A methionine in a loop, next to a helical face rich in leucine, valine and alanine, marks the site examined here on a phage tail assembly protein from Betaproteobacteria. The binder is a helical miniprotein of 71 residues. All structures and effects come from computer modelling, and none has been confirmed by experiment.

Target sequence: MSENKTTTTATAINNTERPSTSITLEEPIVRGATTIEALQLLRPRTADLRGLMLADVLNMKVDAMAALLPRITTPTLAVHEVNAMAPTDLVQCALGVAAFLVPKSAKQEEEQPA

Starting binder: SEEEEVARLFFRAIRAVTRPGEGRGSREFSAVFREFRRRLRERPEVFDRYRERLSESTRVIFDGLMRLALA

The two are predicted to dock like this:
Amino acid sequence: MSENKTTTTATAINNTERPSTSITLEEPIVRGATTIEALQLLRPRTADLRGLMLADVLNMKVDAMAALLPRITTPTLAVHEVNAMAPTDLVQCALGVAAFLVPKSAKQEEEQPA
Amino acid sequence: SEEEEVARLFFRAIRAVTRPGEGRGSREFSAVFREFRRRLRERPEVFDRYRERLSESTRVIFDGLMRLALA
Repeated sequence: MSENKTTTTATAINNTERPSTSITLEEPIVRGATTIEALQLLRPRTADLRGLMLADVLNMKVDAMAALLPRITTPTLAVHEVNAMAPTDLVQCALGVAAFLVPKSAKQEEEQPA
Repeated sequence: SEEEEVARLFFRAIRAVTRPGEGRGSREFSAVFREFRRRLRERPEVFDRYRERLSESTRVIFDGLMRLALA
């Protein structure tokens, strides 16, 4: 009796359109009775950067990340949760954002083979 | 060289966070960032020399990473 798979499976397939990266938090975020242990970081759109200086985002300034991450995380983080985030988790998010924003050709030019 | 090792850690950290759909990237990132922080505390002069080789935009990212590693 799994004909539900046939009818609703198309919906699940259609949910993977926006570029994102998965982040597992070293220090999970506690929300009362629930805990966020991982999040999806979506590629920012131009509107997500509204009011932000790109240099501040790339420099990983906490105020810039606290304004940006609520706009692009799933589950949606609150500003106070970003402000309380473990530094290593914040850096992971910030580097993920920077990686979305840096052109592919620039990354190849800066990379040094070992 | 120690500068090449810093470069390798920096770009490994970037690559770890950009791997699509893999929880493995977060574990790799945590290990790489821990080593980055350790080396930065032990040999900050190597990081200062390496950062002078970076383009302006990449240096902004690297400086942010160093600041948060020392927090």

Each step edits the binder and is compared with the incumbent, the best design so far.

Might a variant with Ala13 to Met, Val60 to Arg, Gly64 to Ala and Met66 to Arg be expected to bind more poorly? Prediction: yes, far more poorly. In the binder's fourth helix, Val60 rests against target Leu58 and Asn59, which arginine only grazes. Ala64 moves against target Asn59 and Met60, but binder Arg67 loses its hydrogen bonds to both. Added bulk may crowd this loop, though no single edit can be blamed.

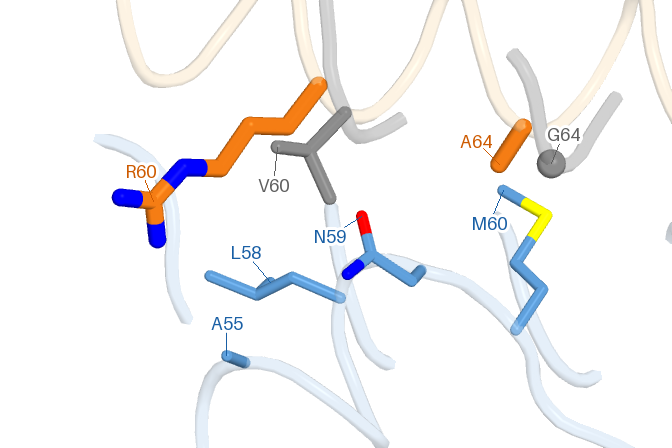
Val60 to Arg and Gly64 to Ala near target Leu58, Asn59 and Met60, with old side chains gray, new ones orange and target residues blue. Only one of the repeated predictions is pictured each time, with dashes for its possible hydrogen bonds; only those that persist from model to model count as bonds in the text.

Is modelled binding impaired by Thr18 to Gln with Ile61 to Pro? Prediction: not at all; it is greatly enhanced, and this pair becomes part of the incumbent. Gln18, in the first helix, meets target Ala99 as threonine did. Pro61, in the fourth, keeps target Leu58 but gives up Ala98 for now. These contacts do not explain the gain.

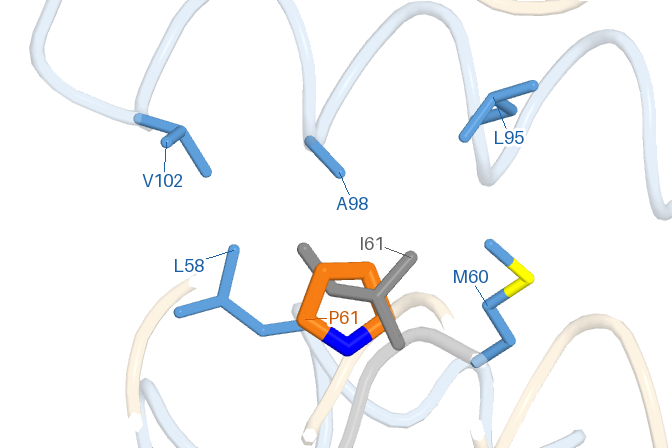
Ile61 to Pro beside target Leu58 and Ala98.

Does Phe11 to Tyr with Arg53 to Lys improve predicted binding, or is it a liability? Prediction: a severe liability, with the binder no longer reliably placed. Phe11, in the first helix, lies against target Glu110 and Glu111, while binder Arg53 has no lasting partner. The added hydroxyl may fit poorly, but it is not tested alone.

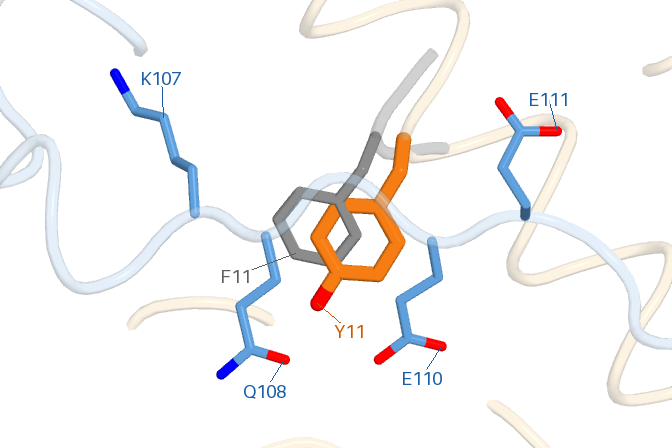
Phe11 to Tyr near target Glu110 and Glu111.

True or false: Val17 to Lys would favor binding in the model. Prediction: false; it would strongly disfavor it, leaving the complex uncertain. Binder Val17 nestles against target Gln92, Leu95 and Gly96, and its backbone bonds to target Thr21. A long, charged side chain probably suits this snug, largely nonpolar spot badly.

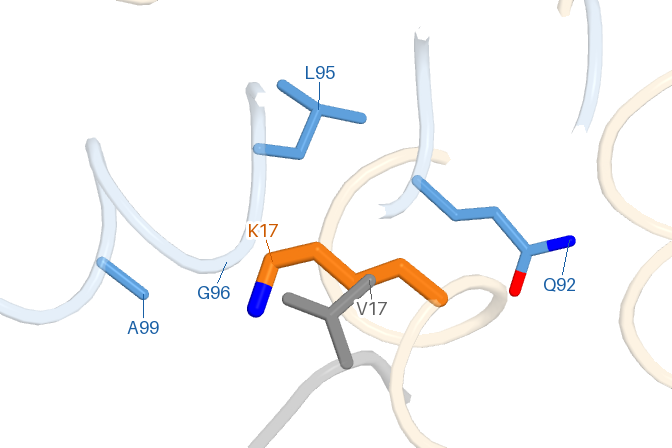
Val17 to Lys facing target Gln92, Leu95 and Gly96.

Were the binder to carry Ser30 to Val, Glu56 to Pro, Arg67 to Glu and Leu68 to Ala, how would it fare? Prediction: likely far worse than the incumbent, with no dependable docking. Binder Arg67 donates hydrogen bonds to target Asn59 and Met60, which glutamate cannot do, and alanine lacks the reach of Leu68 toward target Met60 and Val91. Either loss could matter.

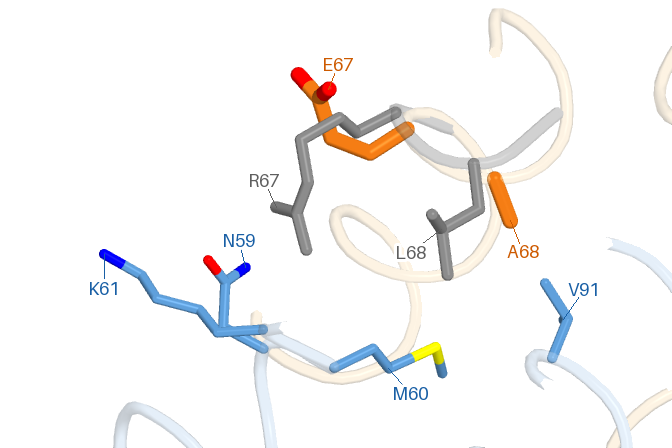
Arg67 to Glu and Leu68 to Ala near target Asn59, Met60 and Val91, with the variant laid onto the earlier design's pose.

Might Phe11 to Ser with Leu68 to Ile be expected to weaken binding? Prediction: yes, drastically, and the binder's position becomes unclear. Serine removes the ring that covers target Glu110 and Glu111, while isoleucine reshapes the contact with target Met60 and Val91. Losing the ring is the larger chemical change, though the effects are not separated.

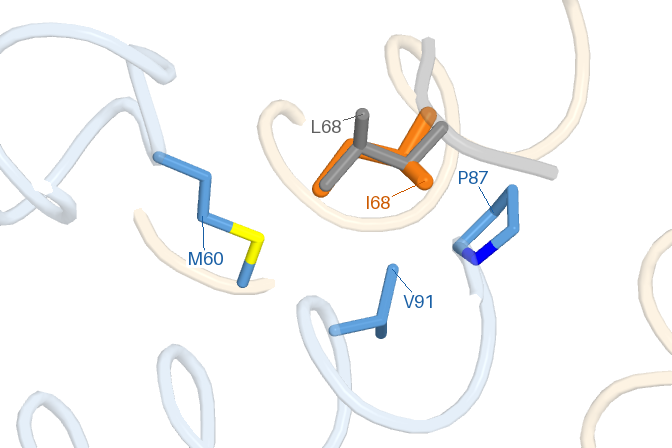
Leu68 to Ile near target Met60, Pro87 and Val91.

Is computed binding impaired by Val17 to Gln, Gln18 to Trp, Ser26 to Asn and Leu54 to Lys? Prediction: yes, badly; no trustworthy arrangement emerges. Binder position 17 again turns polar beside target Leu95. Ser26, in the second helix, hydrogen-bonds to target Thr24 and Gln92, and the longer asparagine may upset that geometry.

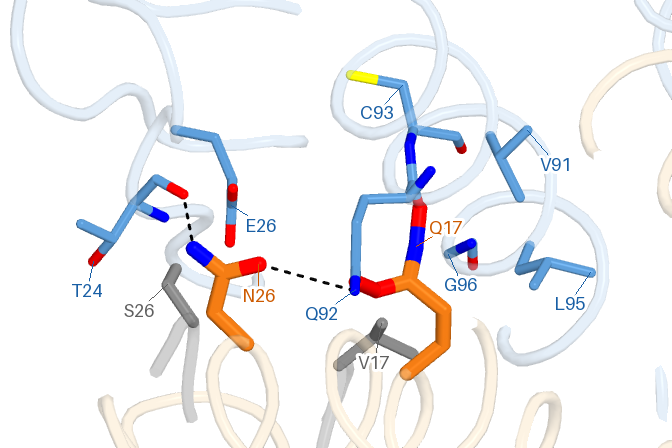
Val17 to Gln and Ser26 to Asn near target Thr24, Gln92 and Leu95.

Does Ser30 to Arg help or hinder predicted binding? Prediction: it helps, and the edit is carried forward. From the second helix, serine only brushes target Glu26 and Thr88. Arginine lies along Glu26 and hydrogen-bonds to the backbone of target Thr24. Its length and positive charge plausibly suit this acidic edge, even though binder Val17 loses touch with target Gln92.

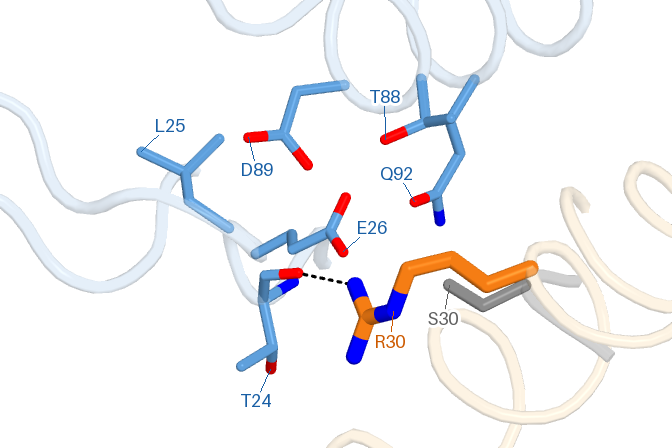
Ser30 to Arg beside target Thr24, Glu26 and Thr88.

True or false: Phe11 to Leu, Leu54 to Met, Ser55 to Ala and Leu68 to Ile would together favor modelled binding. Prediction: false; they would disfavor it. Leu11 and Met54 make only glancing contact with target Glu111 and Glu110, and Ala55 loses the binder loop's hydrogen bonds to Glu110. Ile68 retains target Met60 and Val91, so the loosened hold on the glutamates seems the likelier cause.

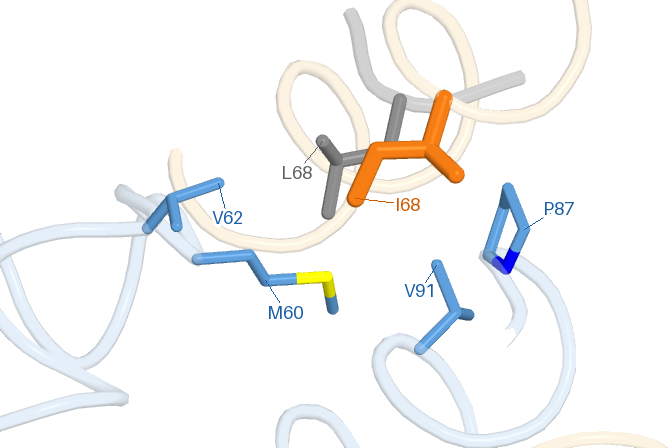
Leu68 to Ile among target Met60, Val62, Pro87 and Val91.

With Val17 to Ala, Gln18 to Ile, Arg19 to Lys and Leu54 to Gln, how would the binder fare? Prediction: likely far worse, without a credible placement. Alanine offers less surface to target Leu95 and Gly96, and glutamine makes the residue against target Glu110 polar. The result fits a preference for valine at binder position 17, but the accompanying edits cloud it.

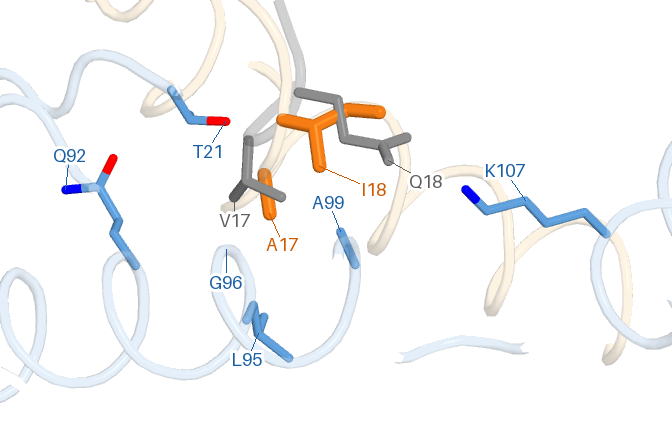
Val17 to Ala and Gln18 to Ile near target Leu95, Gly96 and Ala99.

Might the Pro61 to Glu variant be expected to bind more poorly? Prediction: yes, much more poorly. Glutamate forms a salt bridge with target Lys107 but abandons Leu58 and Ala98, both touched by proline in the incumbent. Binder Val17 also loses target Thr21 and Gly96. A new charge pair apparently cannot repay the lost nonpolar fit.

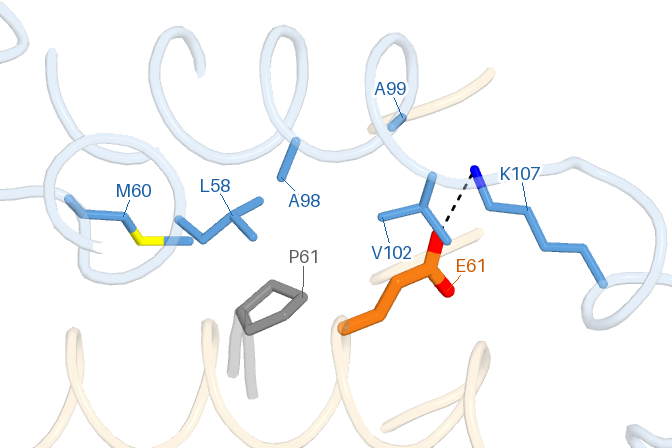
Pro61 to Glu near target Leu58, Ala98 and Lys107.

Is predicted binding impaired by Phe29 to Ile with Asp63 to Phe? Prediction: yes, heavily, and the docking becomes doubtful. Phe29, in the second helix, spreads over target Val91, Gln92 and Leu95, a surface isoleucine may be too small to cover. A bulky ring at binder position 63, near target Asn59, could also contribute.

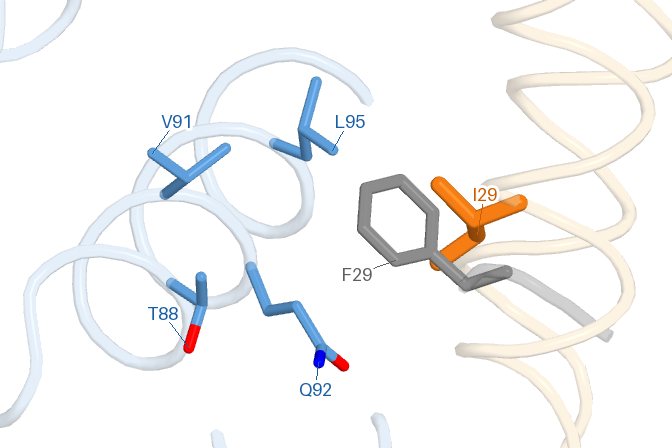
Phe29 to Ile against target Val91, Gln92 and Leu95.

Is the combination of Ile14 to Leu, Gly21 to Asp, Val60 to Gly and Leu68 to Trp an asset or a liability for computed binding? Prediction: an asset, and all four edits enter the incumbent. Binder Trp68 keeps target Met60 and Val91, extends to Val62, Pro87 and Leu90, and hydrogen-bonds to the Met60 backbone. Binder Leu14 settles onto target Leu95 and Ala99, which isoleucine only skimmed. Gly60 preserves its backbone bond to target Asn59, and Asp21 has no steady partner. Fuller nonpolar contact is a plausible reason, but the credit is shared.

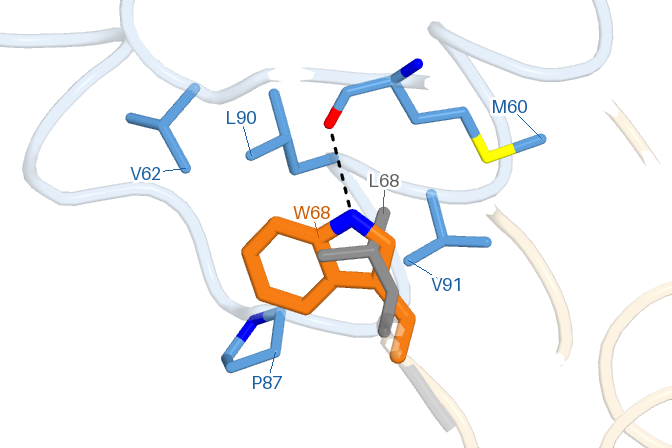
Leu68 to Trp among target Met60, Val62, Pro87, Leu90 and Val91.

True or false: Ala13 to Leu, Ser26 to Asp, Leu54 to Met and Pro61 to Asn would favor binding in the model. Prediction: false; they would sharply disfavor it and leave the complex unresolved. Aspartate cannot donate serine's hydrogen bond to the backbone of target Thr24, and asparagine brings a polar group to target Leu58 and Ala98. Either may be responsible.

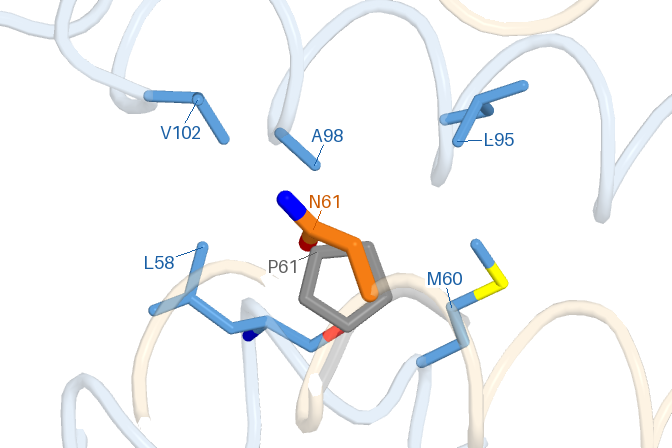
Pro61 to Asn near target Leu58 and Ala98, with the variant laid onto the earlier design's pose.

Were the binder to carry Trp68 to Phe, how would it fare? Prediction: likely on par with the incumbent, which keeps its tryptophan. Phenylalanine still covers target Met60, Pro87, Leu90 and Val91, but lacks the Val62 contact and the hydrogen bond. Aromatic coverage thus seems to matter more than that bond.

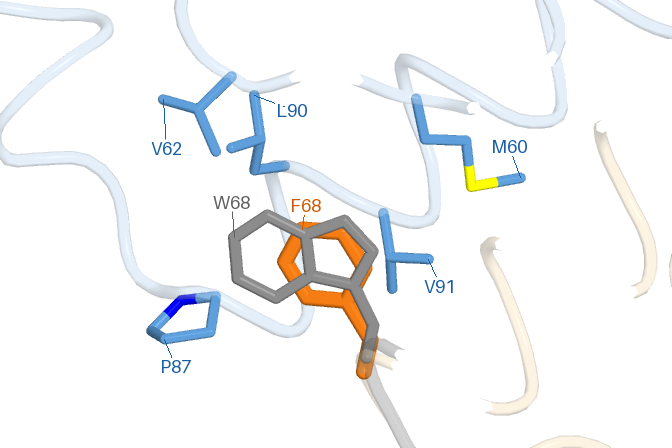
Trp68 to Phe among target Met60, Pro87, Leu90 and Val91.

Might Phe29 to Lys be expected to weaken binding? Prediction: yes, greatly. Lysine leaves target Val91, Gln92 and Leu95 for a hydrogen bond to the backbone of target Ser22. Binder Asp21 gains bonds to target Thr24, while binder Ser26 loses its own. These polar contacts seem a poor substitute for the ring.

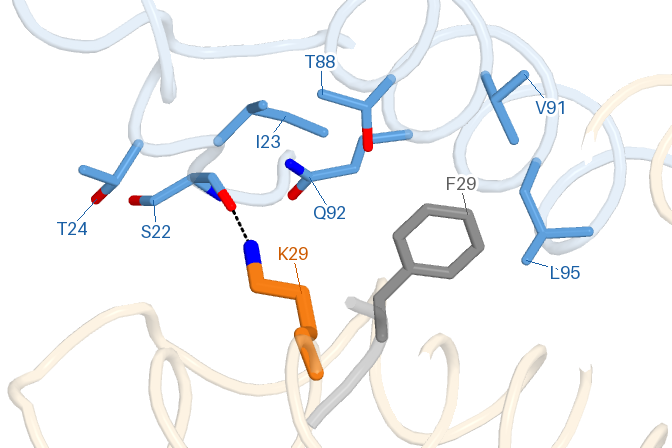
Phe29 to Lys near target Ser22, Val91, Gln92 and Leu95.

The best design overall carries Ile14 to Leu, Thr18 to Gln, Gly21 to Asp, Ser30 to Arg, Val60 to Gly, Ile61 to Pro and Leu68 to Trp. It is predicted to bind far better than the start, through a confidently modelled interface.

Final binder: SEEEEVARLFFRALRAVQRPDEGRGSREFRAVFREFRRRLRERPEVFDRYRERLSESTRGPFDGLMRWALA

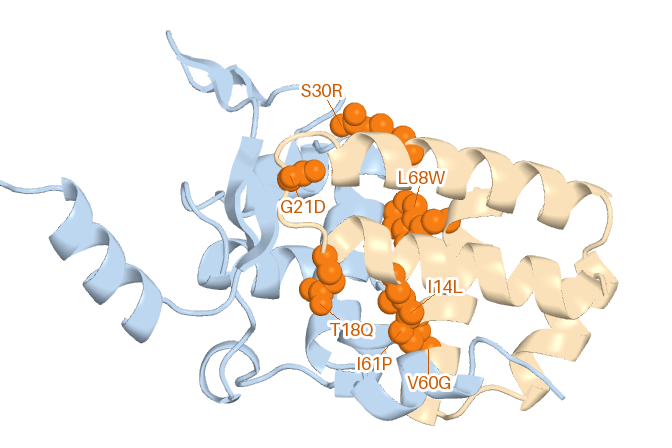
The whole final complex, with the target pale blue, the binder pale orange and side chains that differ from the start as orange spheres.

For this target, the predictions favor a nonpolar core on the binder: Leu14, Val17 and Phe29 around target Leu95, Pro61 against target Leu58 and Ala98, and an aromatic residue at 68 over target Met60 and Val91. At the rim they favor Arg30 reaching target Thr24 and Glu26. With less certainty, since these are only edited in groups, they favor keeping binder Ser26 bonded to target Thr24, Arg67 to the target's Asn59 and Met60, and Phe11, Leu54 and Ser55 beside target Glu110. They most clearly disfavor charged side chains at binder positions 17, 29 and 61, even where these offer a new hydrogen bond or salt bridge.